# Side-chain replacements in a minibinder against a DUF362 domain-containing protein

Target, a DUF362 domain-containing protein: MIHRSHAKSAGPRQVWTGQGTRLRWHVIRCRNMKKNLRTCARCGLKSNLEDEAVANVGLVKSSDHYAAVRSALDLIKDDVTIPADLPVLVKPNMVSPDISLTATPVDAVRATLDFLQDLGVKKFIVGEGSAETADTMGGFERFGYLPLQDSYDIEFRDLNKDEPVELEALDANYEPITIRLAKSYFTSYVVSVSRMKTHNNAVVTLSIKNCAIGSILNPDRSTVSHDPGPINLSLVRLNRAAPPQLAVIDGVVGMEGNGPVDGTAISSGVALAGTNSIAVDRVGAEVMGFDTRSIGYLTYLSQMTGLTRDDINVIGEDPTQCVTRFKAHDDVLWQFGWWIKDWESYVDKSAVLDPAFRPDLSATPAD

Starting binder: MKVEIVQVIGDVYLVTLSVEEDDEIKEIVVFINKKDGDYKVIMAFDAETLDEYELTDEELEKIIEVIEE

Computed backbone of the complex, before any changes:
């Protein structure tokens, strides 16, 4: 089901339609015929079900990490359905186990756990794999996560030690390379809980990058090119293989400048939540003061899924009243070089090599 | 033809160019670097399809005119 542009796509008109069927199928290159849409005369497509095209994003303004995250989740609670038979994996940021600003605040994690517990989740995996050789479990202790075990049934997991699933990402020459991701990411209901941050290779770190790159096992993480062309396409491939099912962004205090490690704190005062991580990340970028079209993986994923800004329904605050302009990374000019000709050829196949874990690419993903 | 400056970070302008084609409005995303009085197009593509777009001289002149306002 596709709600699309009127111009030719470089790929076929069956640009990836996203999750399960929301048919739309062929969409629609006709965007924004919402209220009076019966049939678009140019493409013959219909959108009779607004909820198929609508992605809700909860947006809250608050100076308190817990209250902001909890309220953002509560705004979209009716969209959340957690299969009873899946483990729940809560994945925070933790780029460096020694620098608290790189990590998701513990109160954001606590708010997320309370929300999930109220939905009936009894047991949690809180999992992360530090990007460096650092002590992931020591990071859980240092950032105050371990005391959460007094109130929740949590298994803390170093995802670097998980069983692998083999995927393909891209090297600096756009050539496929085999990498390993944590199997827990593929066998769980995944909740991304990220801190709002700038980044040194993709403009921002939000819910998608937190999961897609953050689930790669060491040492394979360094084999993926971090050049702006290949990394944005690798993010598309990895996210299509296994998107997070629930996304939370804590921007009450974010990081600006030279994120994800060397930035400075910025009080943005917002939190976001939603079940469509592309939509959540787009609104997150907007409130950081970045146009989404400057962010390659969000631009590619939006085009592939047919998600337009008009398909995003922000619940709570008005995002135009919540903008706090983050200082971009010093290398942002290099990061703007993400677009390449014939980009579809790099993302039209599943990244997952083992058929047991391959997504059904005929289905629309959650995000 | 309409040009809008959407974002300015450092020396790079993100602009949109609205072009009428076959009774439709086609929006082009343009990244253009302004440094020391020189302009260099980094990339230009159709906002909806992501197809490569080649700016005409007239389109580029209009973009520069708007940046210089």
């Amino acid at each position: 089901m596709i709600h699309r542009s009127h111009a030719k796509s470089a790929g076929p008109r069956q640009v990836w339609t996203g999750q399960g069927t929301r048919l739309r199928w062929h969409v629609i290159r006709c965007r924004n015929m919402k209220k009076n849409l019966r049939t678009c005369a140019r493409c013959g497509l219909k959108s009779n079900l607004e909820d198929e095209a609508v992605a809700n994003v909860g947006l809250v303004k608050s100076s308190d990490h817990y209250a902001a995250v909890r309220s953002a989740l509560d705004l979209i609670k009716d969209d959340v359905t957690i299969p009873a038979d899946l483990p729940v994996l809560v994945k925070p940021n933790m780029v460096s186990p020694d620098i608290s600003l790189t990590a998701t605040p513990v109160d954001a994690v606590r708010a997320t756990l309370d929300f999930l517990q109220d939905l009936g989740v009894k047991k949690f995996i809180v999992g992360e794999g530090s990007a460096e050789t650092a002590d992931t479990m020591g990071g859980f202790e240092r950032f105050g996560y371990l005391p959460l075990q007094d109130s929740y049934d949590i298994e803390f997991r170093d995802l670097n030690k998980d069983e692998p699933v083999e995927l393909e990402a891209l090297d600096a020459n756009y050539e496929p390379i085999t990498i390993r991701l944590a199997k827990s990411y593929f066998t769980s209901y995944v909740v991304s809980v990220s801190r709002m941050k700038t980044h040194n290779n993709a403009v921002v770190t939000l819910s998608i990058k937190n999961c897609a790159i953050g689930s790669i096992l060491n040492p394979d993480r360094s084999t993926v090119s971090h050049d702006p062309g290949p990394i944005n396409l690798s993010l598309v491939r990895l996210n299509r293989a296994a998107p997070p099912q629930l996304a939370v962004i804590d921007g009450v205090v974010g990081m600006e400048g030279n994120g994800p490690v060397d930035g400075t704190a910025i009080s943005s005062g917002v939190a976001l939540a939603g079940t469509n991580s592309i939509a959540v990340d787009r609104v997150g970028a907007e409130v950081m003061g970045f146009d989404t079209r400057s962010i390659g993986y969000l631009t590619y994923l939006s085009q592939m899924t047919g998600l337009t800004r008009d398909d995003i329904n922000v619940i709570g605050e008005d995002p135009t009243q919540c903008v706090t302009r983050f200082k971009a990374h010093d290398d942002v000019l290099w990061q703007f070089g993400w677009w390449i000709k014939d980009w579809e050829s790099y993302v039209d196949k599943s990244a997952v090599l083992d058929p047991a874990f391959r997504p059904d690419l005929s289905a629309t993903p959650a995000d | 033809m309409k040009v809008e400056i959407v974002q300015v970070i450092g020396d790079v302008y993100l602009v949109t160019l609205s072009v009428e084609e076959d009774d439709e409005i086609k929006e082009i995303v343009v990244f253009i670097n302004k440094k020391d009085g020189d302009y260099k197009v980094i990339m230009a593509f159709d906002a909806e399809t992501l197809d490569e777009y080649e700016l005409t001289d007239e389109e580029l002149e209009k973009i520069i005119e708007v940046i210089e306002e």

All structures and effects described here were predicted by computer, and none was measured in a laboratory.

## 1. Binder positions 7 and 29

Gln7Lys with Val29Ser made the modelled interaction much weaker. In the binder's first strand, Gln7 had formed a hydrogen bond to the backbone of target Asp291, whereas lysine only grazed target Gly289. Position 29 stayed marginal, but the binder moved and its Glu27 lost a salt bridge to target Arg293. Either loss could have contributed.

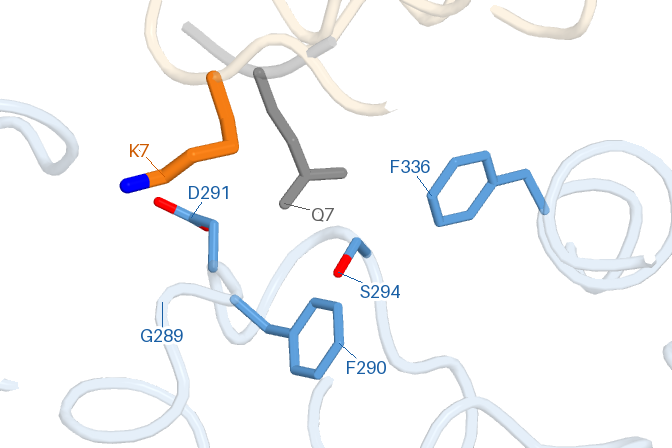
Gln7Lys near target Gly289, Asp291 and Ser294, with the old side chain gray, the new one orange and target residues blue. Throughout, dashed lines are the polar contacts of just the one model drawn; the description keeps to bonds found in a majority of the models.

## 2. Binder positions 14 and 50

With Leu14Pro and Leu50His, the modelled interface deteriorated sharply, and no reliable placement was found. Leu14 had rested against target Asp291 and Ser294, while Leu50, in a loop, had nestled among target Thr299, Tyr300, Gln303 and Trp343. Proline may have disrupted the second strand, and polar histidine may have suited leucine's site poorly.

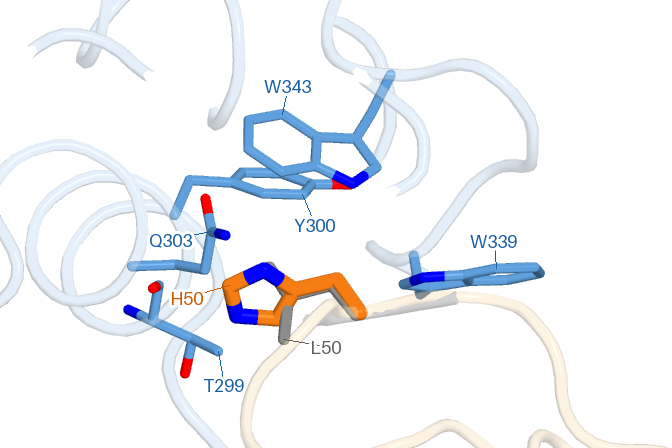
Leu50His, overlaid on the earlier pose, with target Thr299, Tyr300, Gln303 and Trp343.

## 3. Binder positions 48 and 52

The loop replacements Glu48Ser and Glu52Tyr weakened the modelled interaction. Ser48 gained a backbone hydrogen bond to target Gln303, and Tyr52 still lay against target Trp339. However, the glutamates' salt bridges to target Arg31 and Lys341 were gone, which probably outweighed the new contacts.

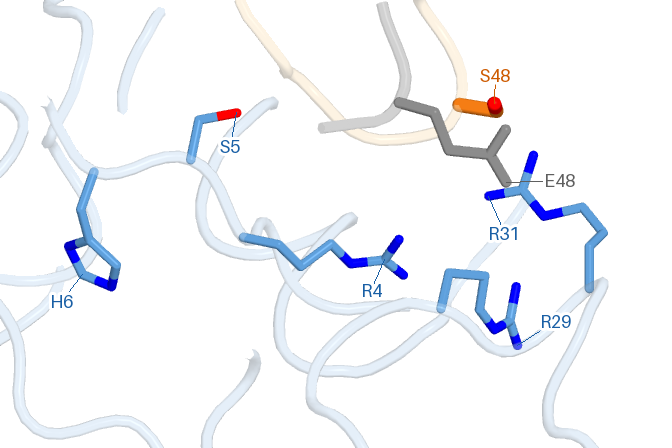
Glu48Ser with target Arg4, Arg29 and Arg31.

## 4. Binder positions 50 and 51

A large deterioration of the modelled interface followed Leu50Tyr and Asp51His, leaving the binder's position uncertain. Asp51 had only brushed target Trp339, so the likelier cause was tyrosine, whose ring may have been too bulky for the site occupied by Leu50.

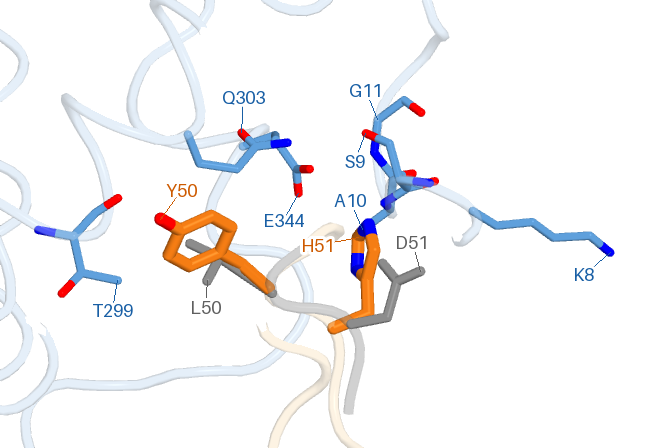
Leu50Tyr and Asp51His, overlaid on the earlier pose, with target Thr299, Gln303 and Glu344.

## 5. Binder positions 49 and 50

Thr49Ile and Leu50Glu gave a weaker modelled interaction. Glu50 left the site formed by target Thr299, Tyr300, Gln303 and Trp343, and Ile49, at a previously peripheral position, took its place. The exchange suggested that this site preferred an aliphatic side chain to a charged one. The repositioned binder also lost the salt bridge from its Glu27 to target Arg293.

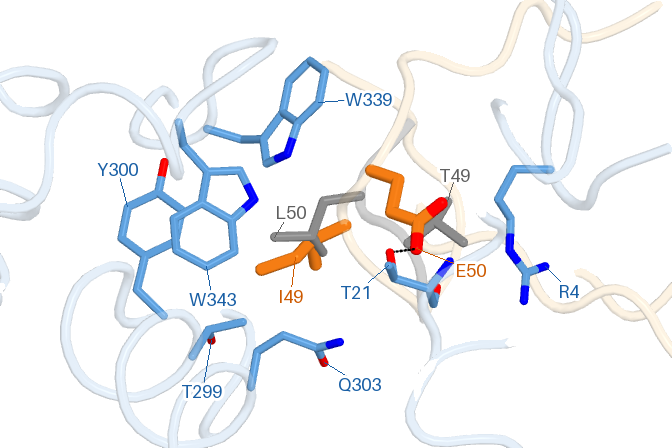
Thr49Ile and Leu50Glu, with the old binder overlaid on the new pose, near target Thr299, Tyr300 and Trp343.

## 6. Binder positions 7 and 48

The modelled interaction became far weaker with Gln7Val and Glu48Asp. Valine's side chain could not reproduce glutamine's hydrogen bond to target Asp291, and the shorter Asp48 no longer paired with target Arg31. Binder Ile9 also traded its contact with target Phe290 for one with Val332. The starting sequence remained the best design so far.

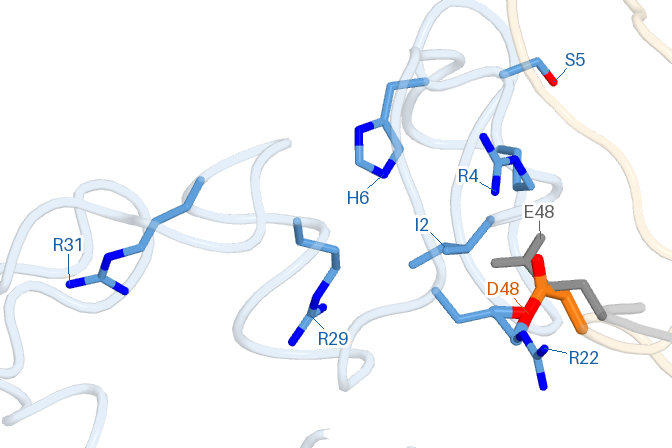
Glu48Asp with target Arg4, Arg29 and Arg31.

## 7. Binder positions 40, 50 and 61

Lys40Ser, Leu50Val and Glu61Asp together improved the modelled interface. Val50 kept leucine's contacts, including the backbone hydrogen bond to target Trp339, and added another to target Trp343. The smaller side chain may have let the loop settle closer. Positions 40 and 61, in the fourth strand and the helix, had no lasting target contact, although their contribution could not be excluded.

Binder Gln7 also gained a hydrogen bond to the backbone of target Gly289, and binder Phe45 reached target Thr299. All three replacements were carried forward.

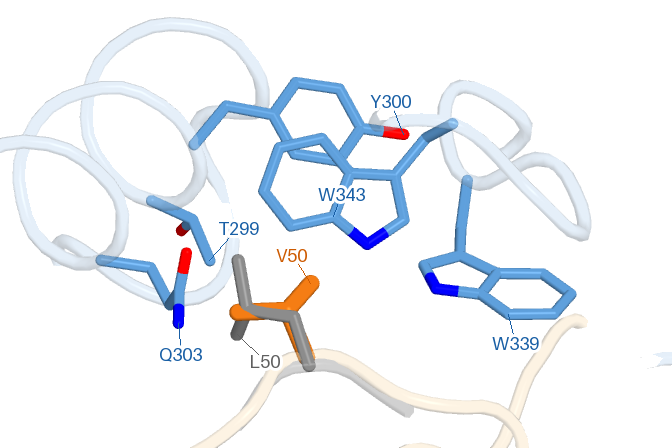
Leu50Val, with the old binder overlaid on the new pose, among target Thr299, Tyr300, Gln303, Trp339 and Trp343.

## 8. Binder positions 7 and 48

Relative to the new best design so far, Gln7Asn and Glu48Tyr greatly weakened the modelled interaction. Asparagine, one carbon shorter than glutamine, lost the hydrogen bonds to target Gly289 and Asp291. Glu48 had by now been only skimming target Gln303, and Tyr48 found new contacts with target Val27, Arg31 and Thr308, but these apparently did not compensate.

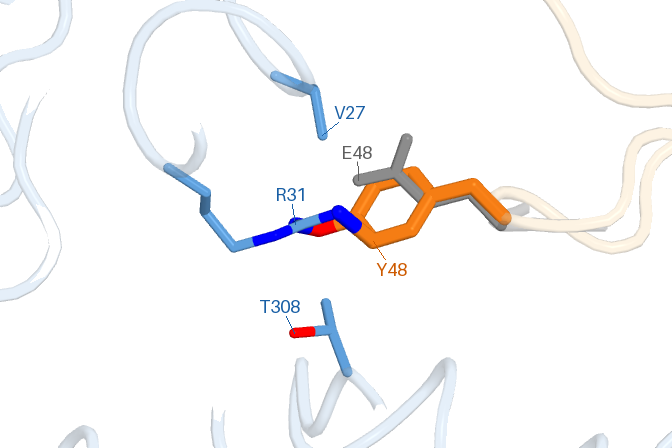
Glu48Tyr, with the old binder overlaid on the new pose, beside target Val27, Arg31 and Thr308.

## 9. Binder positions 7 and 48

Pairing Gln7Asn with Glu48Leu caused the modelled interface to deteriorate severely. Leu48, like the glutamate, hardly met the target. Asn7 held the hydrogen bond to target Gly289 but not the one to Asp291. That bond had been missing in every variant replacing Gln7, which suggested that glutamine's reach mattered as well as its amide.

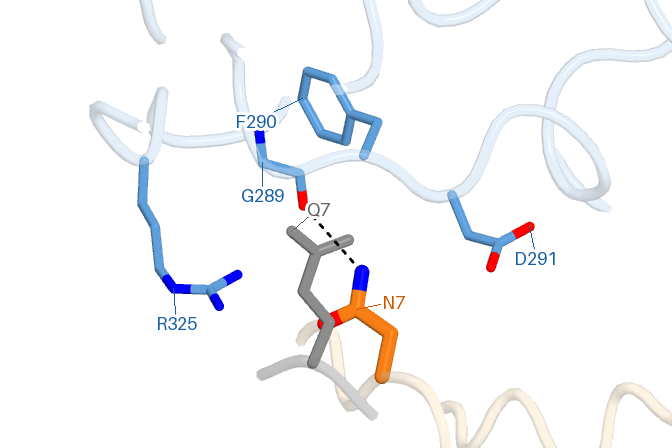
Gln7Asn with target Gly289, Phe290, Asp291 and Arg325.

## 10. Binder positions 33 and 48

Asn33His with Glu48Asp strengthened the modelled interaction. In the third strand, His33 lay against target Leu333 as asparagine had, and Asp48 remained peripheral. Binder Leu14 regained a contact with target Ser294 that had lapsed in variant 7, while binder Gln7 gave up its bond to target Gly289. These small changes did not clearly explain the gain, though they pointed to Gln7Val as the main liability in variant 6. Both replacements were retained.

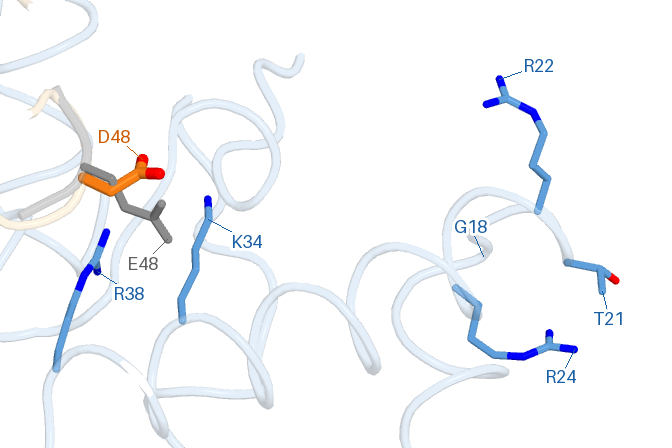
Glu48Asp with target Arg22, Arg24, Lys34 and Arg38.

## 11. Binder positions 27 and 52

After Glu27Tyr and Glu52Asp, the modelled interface was drastically poorer, with no dependable binding arrangement. Glu27, in the third strand, had paired with target Arg293, and Glu52 had rested against target Trp339 while pairing with Lys341. Tyrosine removed one charge, and aspartate may have held the other out of reach.

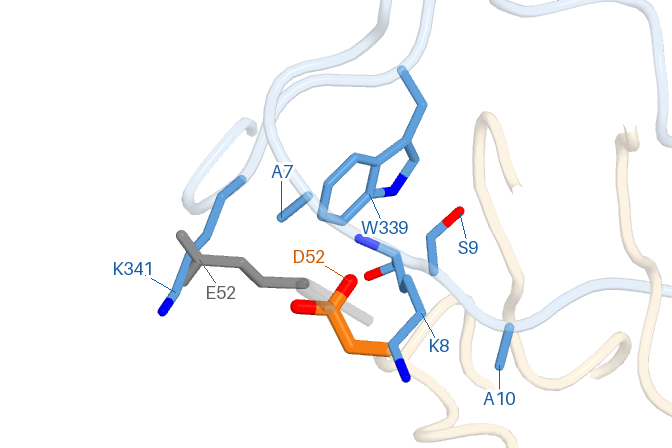
Glu52Asp with target Trp339 and Lys341.

## 12. Binder positions 51, 53 and 60

Asp51Glu, Tyr53His and Leu60Phe left the modelled interaction essentially unchanged. Glu51 preserved a negative charge close to the similarly charged target Glu344, and position 53 stayed clear of the target. Phe60, in the helix, reached target Ile2 and His3 without evident benefit. The variant was not adopted.

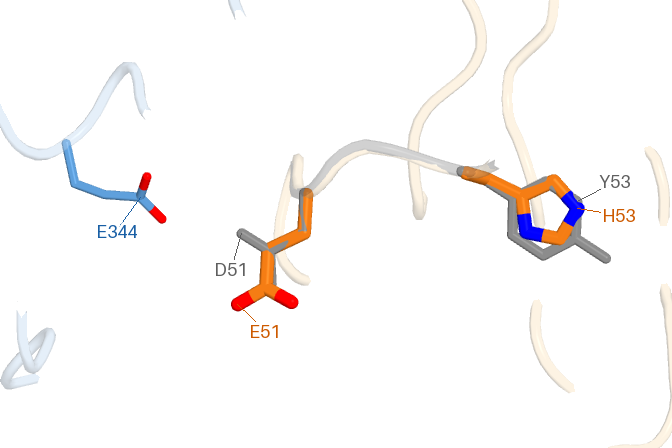
Asp51Glu and Tyr53His, with the old binder overlaid on the new pose, and target Glu344.

## 13. Binder positions 27 and 48

Glu27Phe and Asp48Asn made the modelled interaction much weaker, and the binder could not be placed with confidence. Asp48 had made little contact, so the more plausible cause was the removal of the acid that paired with target Arg293. Both aromatic replacements of Glu27 had now accompanied the same result.

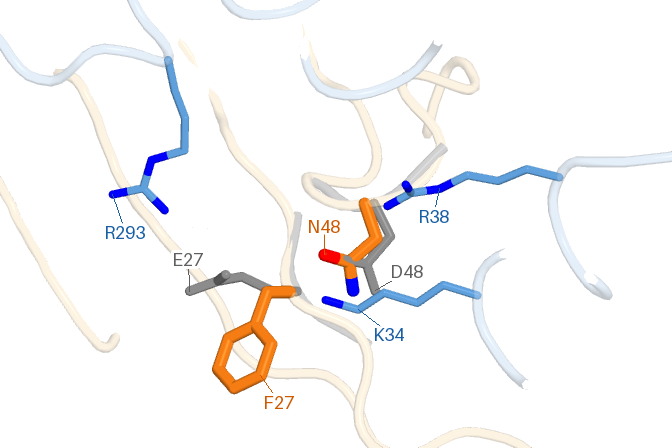
Asp48Asn and Glu27Phe, overlaid on the earlier pose, with target Lys34, Arg38 and Arg293.

## 14. Binder positions 60 and 64

The modelled interface held about steady with Leu60Phe and Ile64Val. Neither helix position made a persistent target contact before or after, so the contact seen for Phe60 in variant 12 did not recur. Both replacements conserved hydrophobic character away from the interface, and neither was kept.

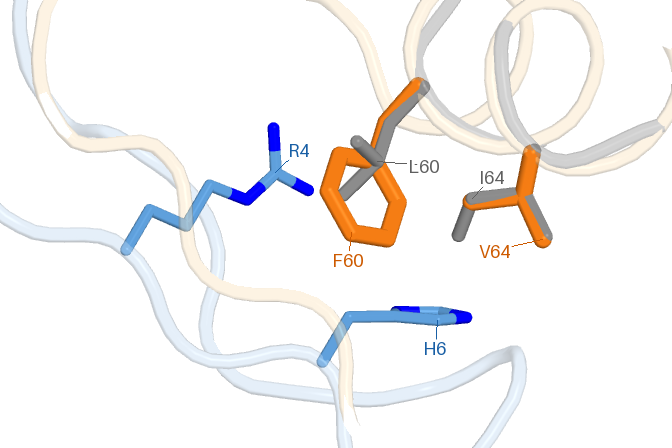
Leu60Phe and Ile64Val, with the old binder overlaid on the new pose, and target Arg4 and His6.

## 15. Binder positions 33, 49 and 51

His33Leu, Thr49Tyr and Asp51Ser caused the modelled interface to deteriorate. Leu33 still met target Leu333, Tyr49 acquired a contact with target Arg29, and Ser51 removed the like charge near target Glu344. Binder Leu14 slipped away from target Ser294, but that had also happened in variants that fared no worse. The contacts offered no clear explanation.

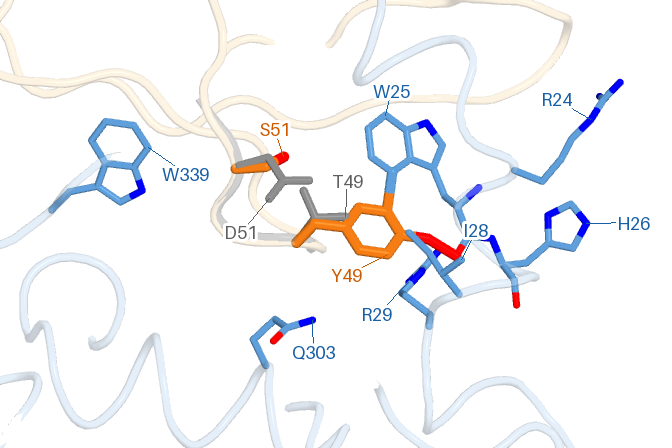
Thr49Tyr and Asp51Ser, with the old binder overlaid on the new pose, near target Arg29, Gln303 and Trp339.

## 16. Binder positions 31 and 43

Phe31Leu and Met43Ser produced a stronger modelled interaction, although both residues made less contact. In the third strand, Leu31 only brushed target Ser294 and Phe336, against which phenylalanine had packed. In the fourth, Ser43 kept the contact with target Trp339 but lost Trp338.

The smaller side chains may have let the sheet seat better: binder Gln7 gained a hydrogen bond to target Ser294, binder Leu14 reached target Arg293, and binder Ile42 met target Phe336. Both replacements were kept, and their separate effects were not resolved.

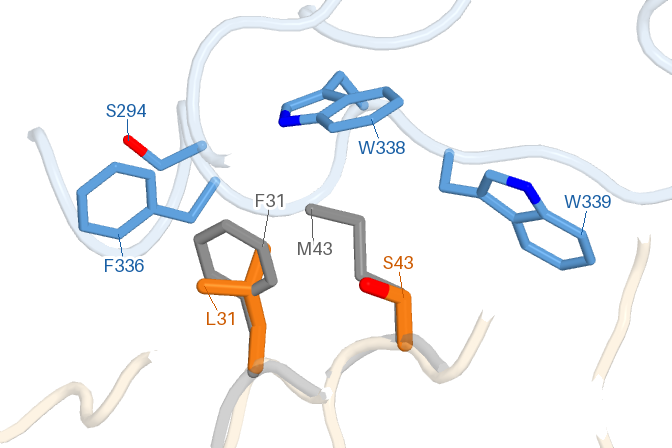
Phe31Leu and Met43Ser, with the old binder overlaid on the new pose, against target Ser294, Phe336, Trp338 and Trp339.

## The final design and the target's preferences

Variant 16 was the best design overall, with a confidently modelled interface and a far stronger predicted interaction than the start. It carried Phe31Leu, Asn33His, Lys40Ser, Met43Ser, Glu48Asp, Leu50Val and Glu61Asp.

Final binder: MKVEIVQVIGDVYLVTLSVEEDDEIKEIVVLIHKKDGDYSVISAFDADTVDEYELTDEELDKIIEVIEE

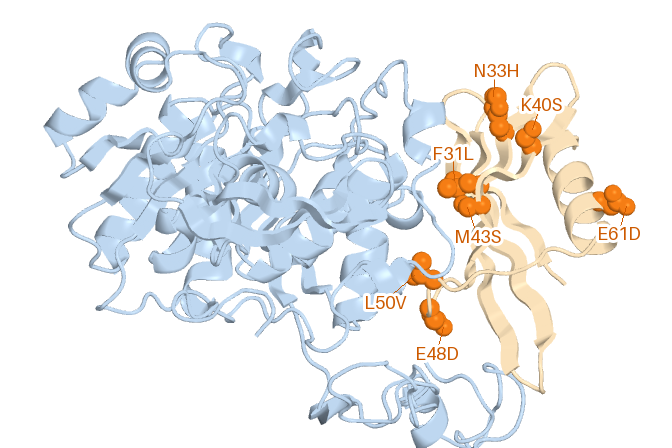
The final complex, with the target pale blue, the binder pale orange and side chains that differ from the start as orange spheres.

The predictions favored glutamine at binder position 7, reaching the backbone of target Asp291, and glutamates at 27 and 52, paired with target Arg293 and Lys341. At position 50 they favored a compact aliphatic residue beside target Tyr300 and Trp343, with valine in the best design. Binder Ile9, Val12, Leu14, Ile42 and Phe45 supplied nonpolar packing along the target surface from Phe290 to Ser294 and from Val332 to Trp339. Smaller residues at 31 and 43 were favored as a pair, while the helix offered little leverage.

The predictions argued against replacing Gln7, putting aromatic residues at 27, shortening or neutralizing Glu52, introducing proline at 14, or placing a ring or a charge at 50. Because every variant combined replacements, these preferences remained inferences, best supported at positions 7, 27 and 50.